Engineer: What is the target?

Analyst: A SnoaL-like polyketide cyclase, possibly just one domain of it. The site is a face of beta strands, with neighbouring loops and a short helical stretch.

Engineer: The target sequence is: MQTKEELRNEEAFRAIINRIINDGEVDLCERYMHPQMVIRRYGLASISTLLMPDRPAPPDGGAIEGFKAGLKQIRAAFPDWTHHIESVVAKDDRVSGTWTLNCTHLGTFMGLPPTQRPITMSEAGFTRFADGRMIEGWFIGDELALAQQLGIHWRAPTVSQ

The starting design, a 93-residue minibinder, is: MEEEIMEKKKKKLDSLFDILKKMIEKDVSDEEFEKIMEIYELIEKSFKKRLEYLKENEGVTKESVEKFEKLLEERKKELKELYEKKKKERKKK

How are its mutations assessed?

Analyst: All structures and effects on binding are computed, not measured. Each trial is compared with the template, the best design so far.

Engineer: What does R50S do, in the binder's second helix?

Analyst: It is predicted to weaken binding. R50 forms a salt bridge with target E143, while the short serine finds no lasting partner. That loss may explain the result in this template.

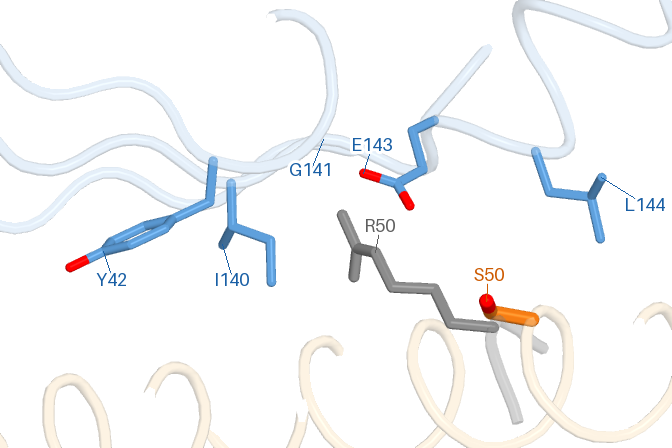
R50S near target E143 and L144, with the old side chain gray, the new one orange and target residues blue. Only one of the repeated predictions is pictured each time, with dashes for its possible hydrogen bonds; the text follows the consensus of the predictions, so the two can differ.

Engineer: And E32Y, earlier in that helix?

Analyst: Predicted affinity decreases sharply. E32 pairs with target K91, but the tyrosine variant cannot be placed reliably on the target. The bulky ring may fit this edge poorly.

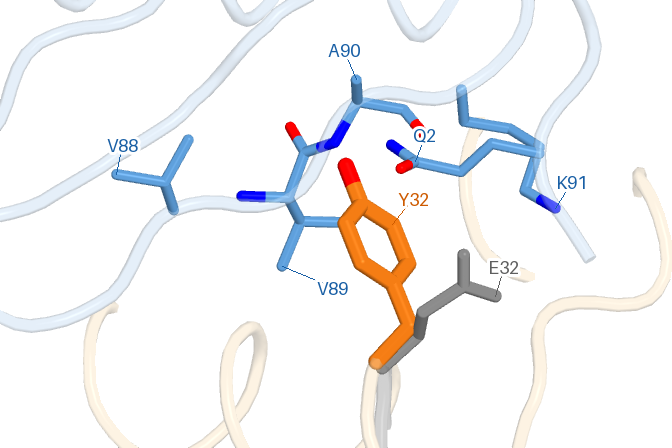
E32Y overlaid on the earlier pose, near target V89, A90 and K91.

Engineer: How about I43K, midway along the second helix?

Analyst: It ranks far worse. I43 rests against target F126, and with lysine no dependable binding arrangement emerges. Burying a charge beside that aromatic ring is probably costly.

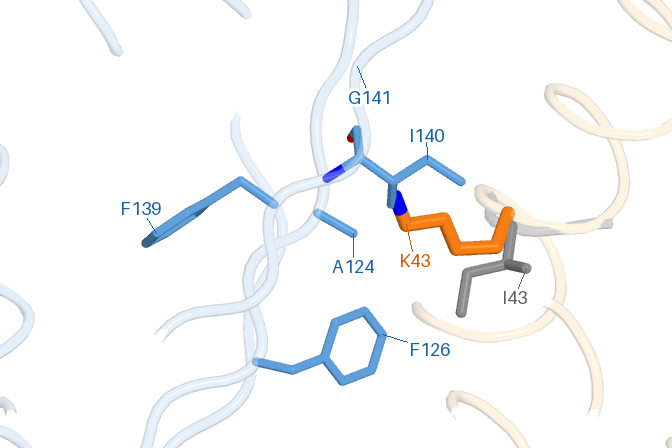
I43K overlaid on the earlier pose, near target F126 and I140.

Engineer: What about K26F, at the end of the first helix?

Analyst: It is predicted to weaken binding greatly. K26 lies against target K91 and D92, forming a salt bridge with D92. The variant's placement is uncertain, but a large hydrophobic ring plausibly suits this charged rim badly.

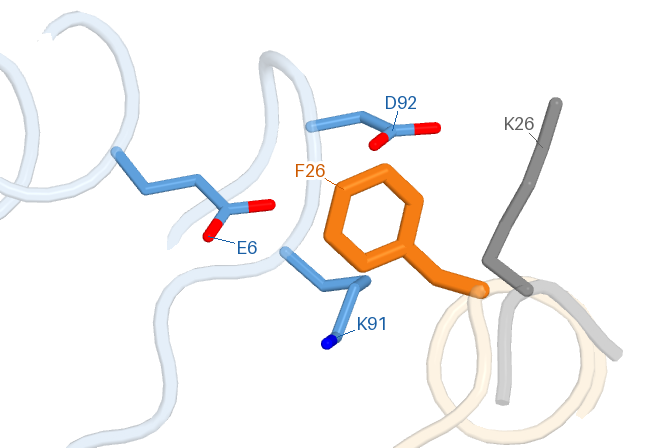
K26F overlaid on the earlier pose, near target K91 and D92.

Engineer: And Y53E, late in the second helix?

Analyst: Predicted affinity drops steeply. Y53 covers target L144 and W154 and hydrogen-bonds to the W154 backbone. Glutamate yields no trustworthy model of the complex, perhaps because it offers charge where those residues favor a broad nonpolar surface.

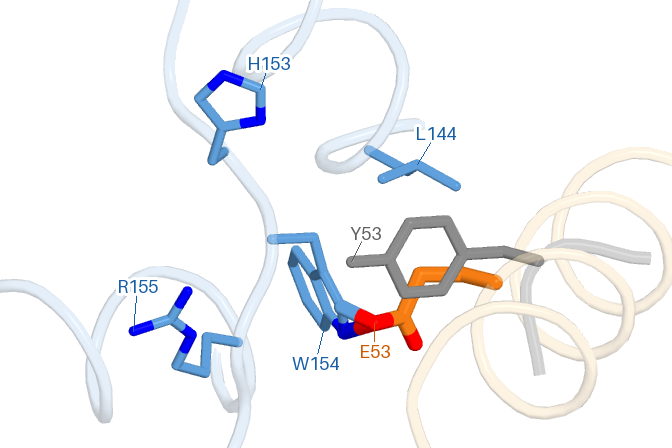
Y53E near target L144 and W154.

Engineer: What happens with I19F, in the first helix?

Analyst: Predicted affinity increases. I19 touches target R94 and F126, and phenylalanine keeps these while reaching V95 and T127. The ring seems to cover the strands more fully. Nearby, binder M23 trades target V95 and S96 for A90, and binder K22 approaches the like-charged target R94. I19F joins the template.

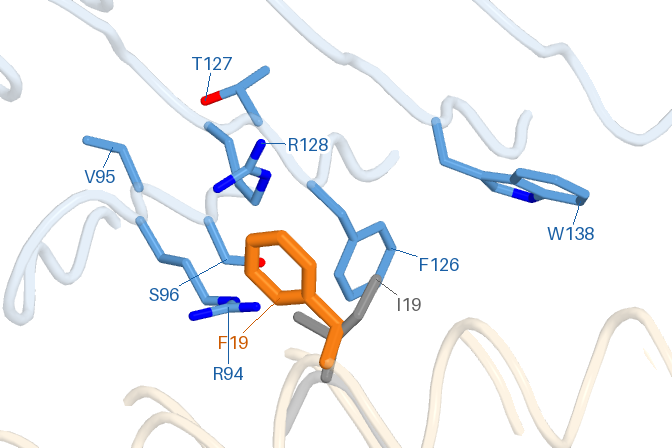
I19F among target R94, V95, F126 and T127.

Engineer: How does L42G fare, in the second helix?

Analyst: It ranks much worse. L42 sits against target T98, S122 and E123, none of which glycine holds. Binder E58 also loses its salt bridge to target R155. Glycine probably leaves a gap and may destabilize the helix.

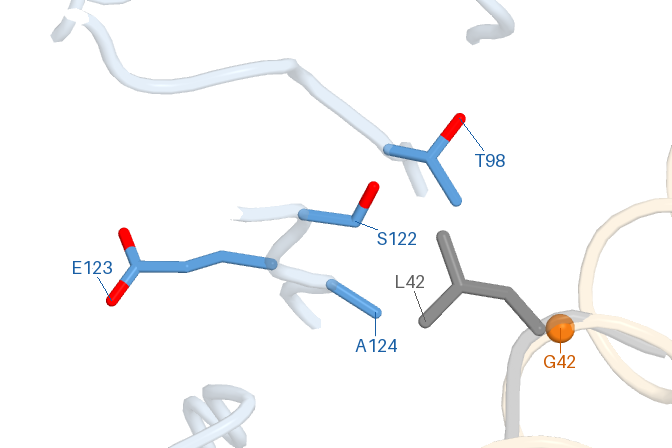
L42G near target T98, S122 and E123.

Engineer: What does R50S do now that F19 is present?

Analyst: Predicted affinity is essentially unchanged. The salt bridge to target E143 goes, but serine now touches target L44, and binder K12 hydrogen-bonds to the target G43 backbone. These gains may compensate, so the bridge is not always needed.

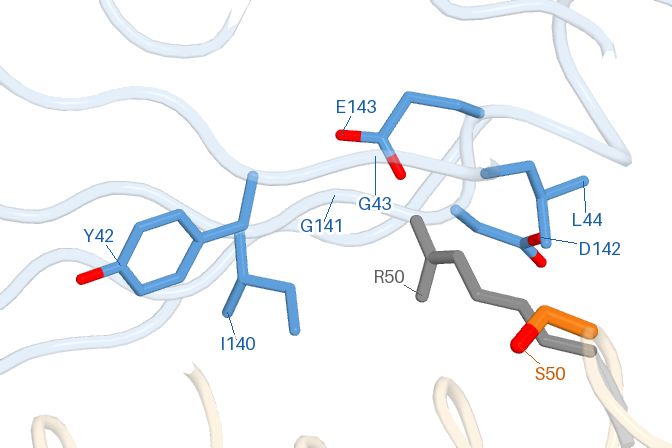
R50S near target G43, L44 and E143.

Engineer: And S46F, also in the second helix?

Analyst: It is predicted to strengthen binding. Serine only grazes target I140 and G141, whereas phenylalanine lies against both and extends to S122, E123 and D142. The ring likely fills space that serine leaves empty. Binder L16 also gains contact with target Y42, though binder E58 loses its bridge to target R155. The template now carries I19F/S46F.

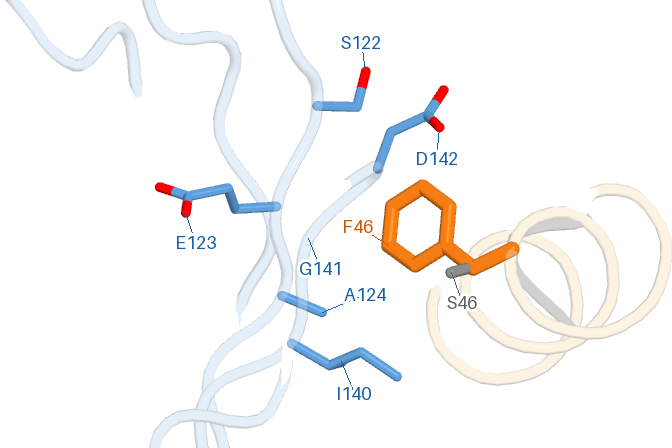
S46F among target S122, E123, I140, G141 and D142.

Engineer: Back at binder position 32, what about E32Q?

Analyst: It ranks about level with the template. Glutamine keeps the contact with target V89 and replaces the K91 salt bridge with a hydrogen bond to the A90 backbone. Binder K26 also loses its bridge to target D92. Neither charge pair looks essential here, so the earlier aromatic mutations at 26 and 32 may suffer more from shape.

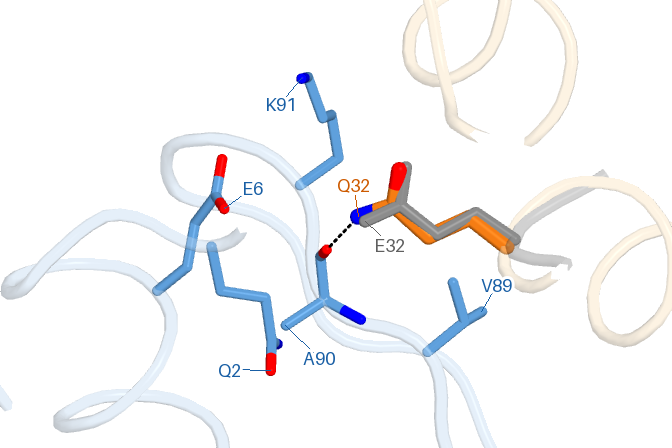
E32Q near target V89, A90 and K91.

Engineer: What does R50Y do?

Analyst: Predicted binding holds steady. In this template R50 leans on target W154. Tyrosine instead meets target L44 and A45 and hydrogen-bonds to the L44 backbone. Binder K9 and K12 gain hydrogen bonds to that target loop, while binder L16 loses target W138, so the changes may cancel.

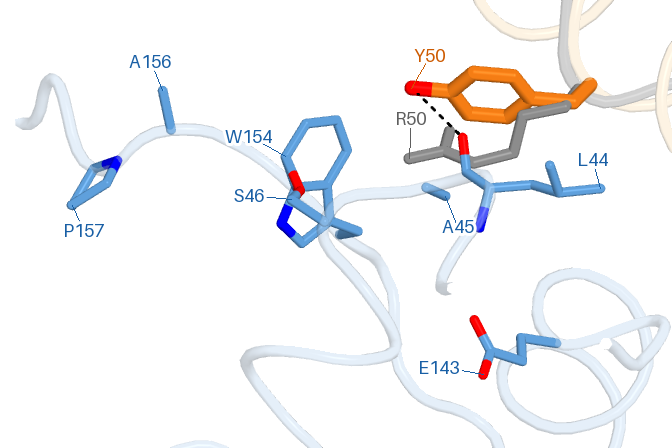
R50Y near target L44, A45 and W154.

Engineer: And Y53W?

Analyst: There is little change in predicted affinity. Tryptophan retains target L144 and W154 and adds R155 and A156, but lacks tyrosine's hydrogen bond. Alongside Y53E, this suggests the aromatic surface matters more than that bond.

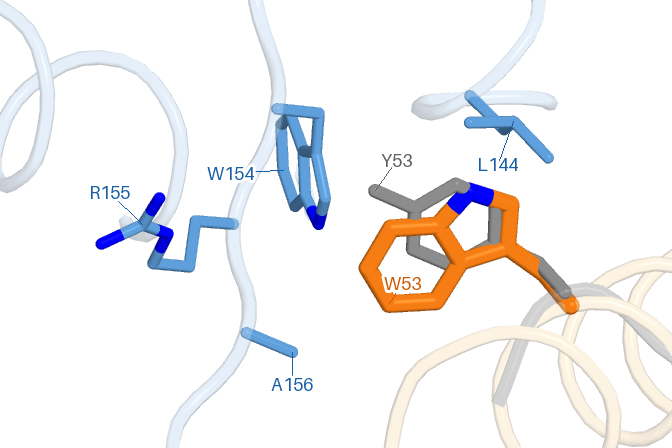
Y53W near target L144, W154, R155 and A156.

Engineer: What about I36G, early in the second helix?

Analyst: A large decrease in affinity is predicted. I36 nestles against target V89, and glycine gives that up, while binder F19 loses target V95. Lost hydrophobic contact and a more flexible helix could both contribute.

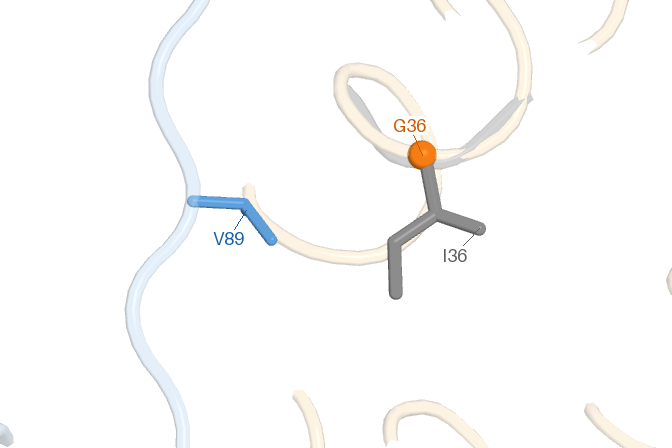
I36G beside target V89.

Engineer: How does E58D do, in the loop after that helix?

Analyst: It ranks about the same. E58 only brushes target R155 and A156 in this template, and the shorter aspartate makes no persistent contact. There is apparently little to lose.

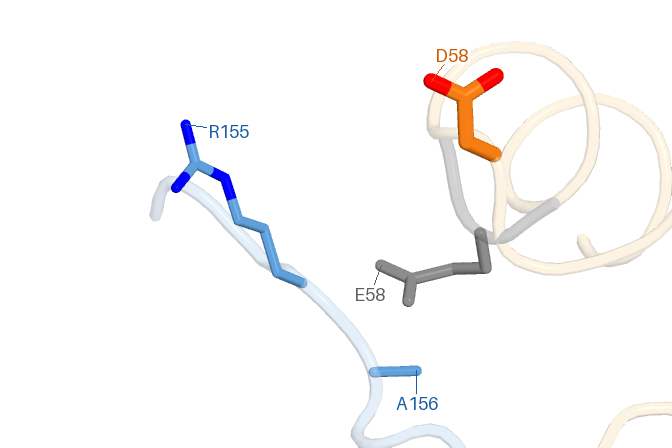
E58D near target R155 and A156.

Engineer: And R50S with both F19 and F46 in place?

Analyst: It is predicted to preserve binding. Serine exchanges arginine's contact with target W154 for one with L44, and binder S15 picks up target Y42. Position 50 appears tolerant in this setting.

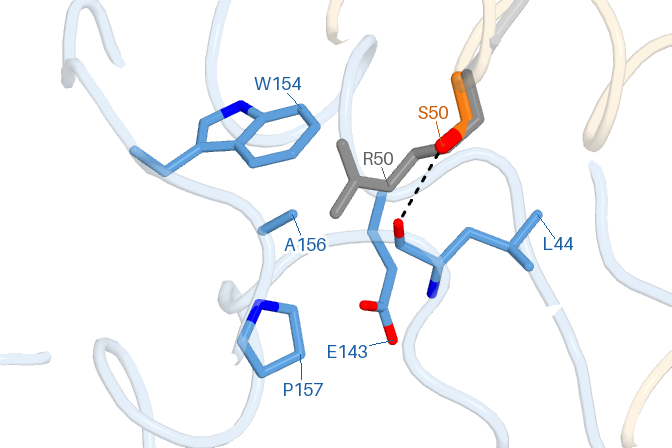
R50S near target L44, E143 and W154.

Engineer: What about its neighbour, with K49R?

Analyst: Predicted affinity stays much the same. Both residues form a salt bridge with target D142. Arginine gives up target L144 and hydrogen-bonds to Q148, apparently an even trade.

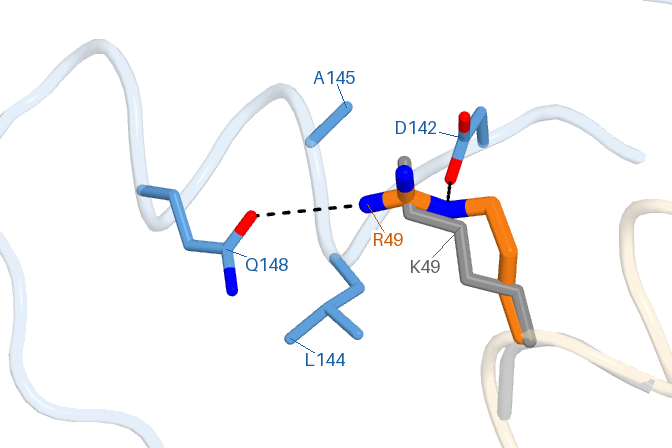
K49R near target D142, L144 and Q148.

Engineer: Does reversing a charge with E58K matter?

Analyst: The ranking hardly moves. Glutamate's faint contact with target R155 and A156 disappears, and lysine settles on nothing. This loop position probably lies too far out for its charge to count.

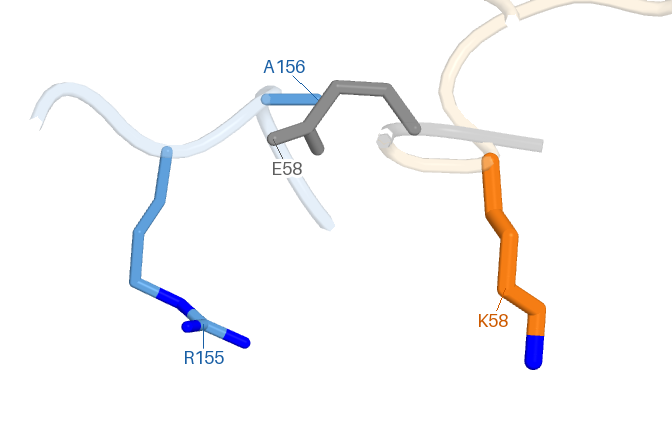
E58K near target R155 and A156.

Engineer: And K12F, in the first helix?

Analyst: No clear change in binding is predicted. K12 touches target Y42, and phenylalanine adds R40, R41 and W138. However, binder L16 loses target Y42 and binder E38 loses its hydrogen bond to target S87. With further gains at binder K9 and S15, the contacts alone do not explain the level result.

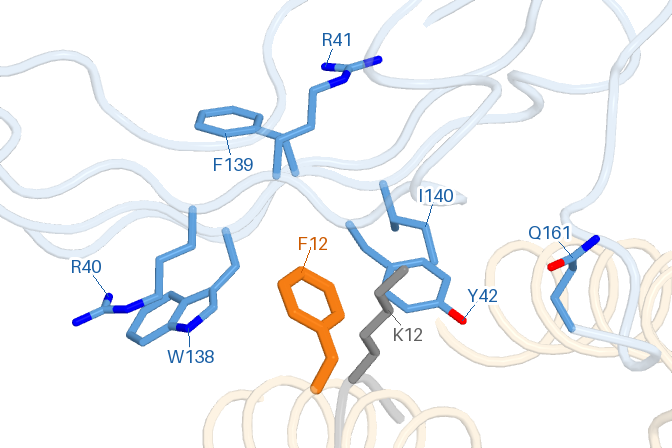
K12F among target R40, R41, Y42 and W138.

Engineer: Which design comes out best overall?

Analyst: I19F/S46F, which ranks far better than the start and has a confidently predicted interface. Its sequence is: MEEEIMEKKKKKLDSLFDFLKKMIEKDVSDEEFEKIMEIYELIEKFFKKRLEYLKENEGVTKESVEKFEKLLEERKKELKELYEKKKKERKKK

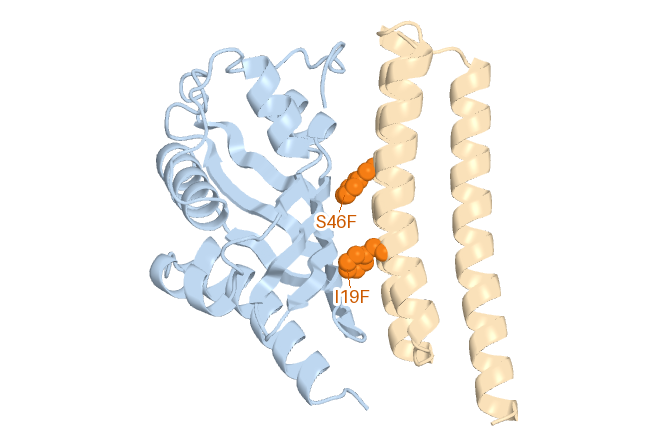
The final complex, with the target pale blue, the binder pale orange and the I19F/S46F side chains as orange spheres.

Engineer: So what does this target want from a binder?

Analyst: The predictions favor two helices laying hydrophobic side chains across its strands. They favor phenylalanine at binder 19, by target R94 and F126, and at binder 46, by target I140 and G141. Binder I36, L42 and I43 supply nonpolar bulk against target V89, T98 and F126 respectively, and binder 53 needs an aromatic ring against target L144 and W154. Binder L16, L20, M23, I39 and F47 also line the interface, though no trial tests them.

At the rim, the predictions favor lysine over phenylalanine at binder 26, glutamate or glutamine at 32, and either lysine or arginine at 49, facing target D142. Binder 12, 50 and 58 tolerate the changes tried once both phenylalanines are present. The things to avoid are glycine at 36 or 42, lysine at 43, glutamate at 53, and aromatic bulk at 26 or 32.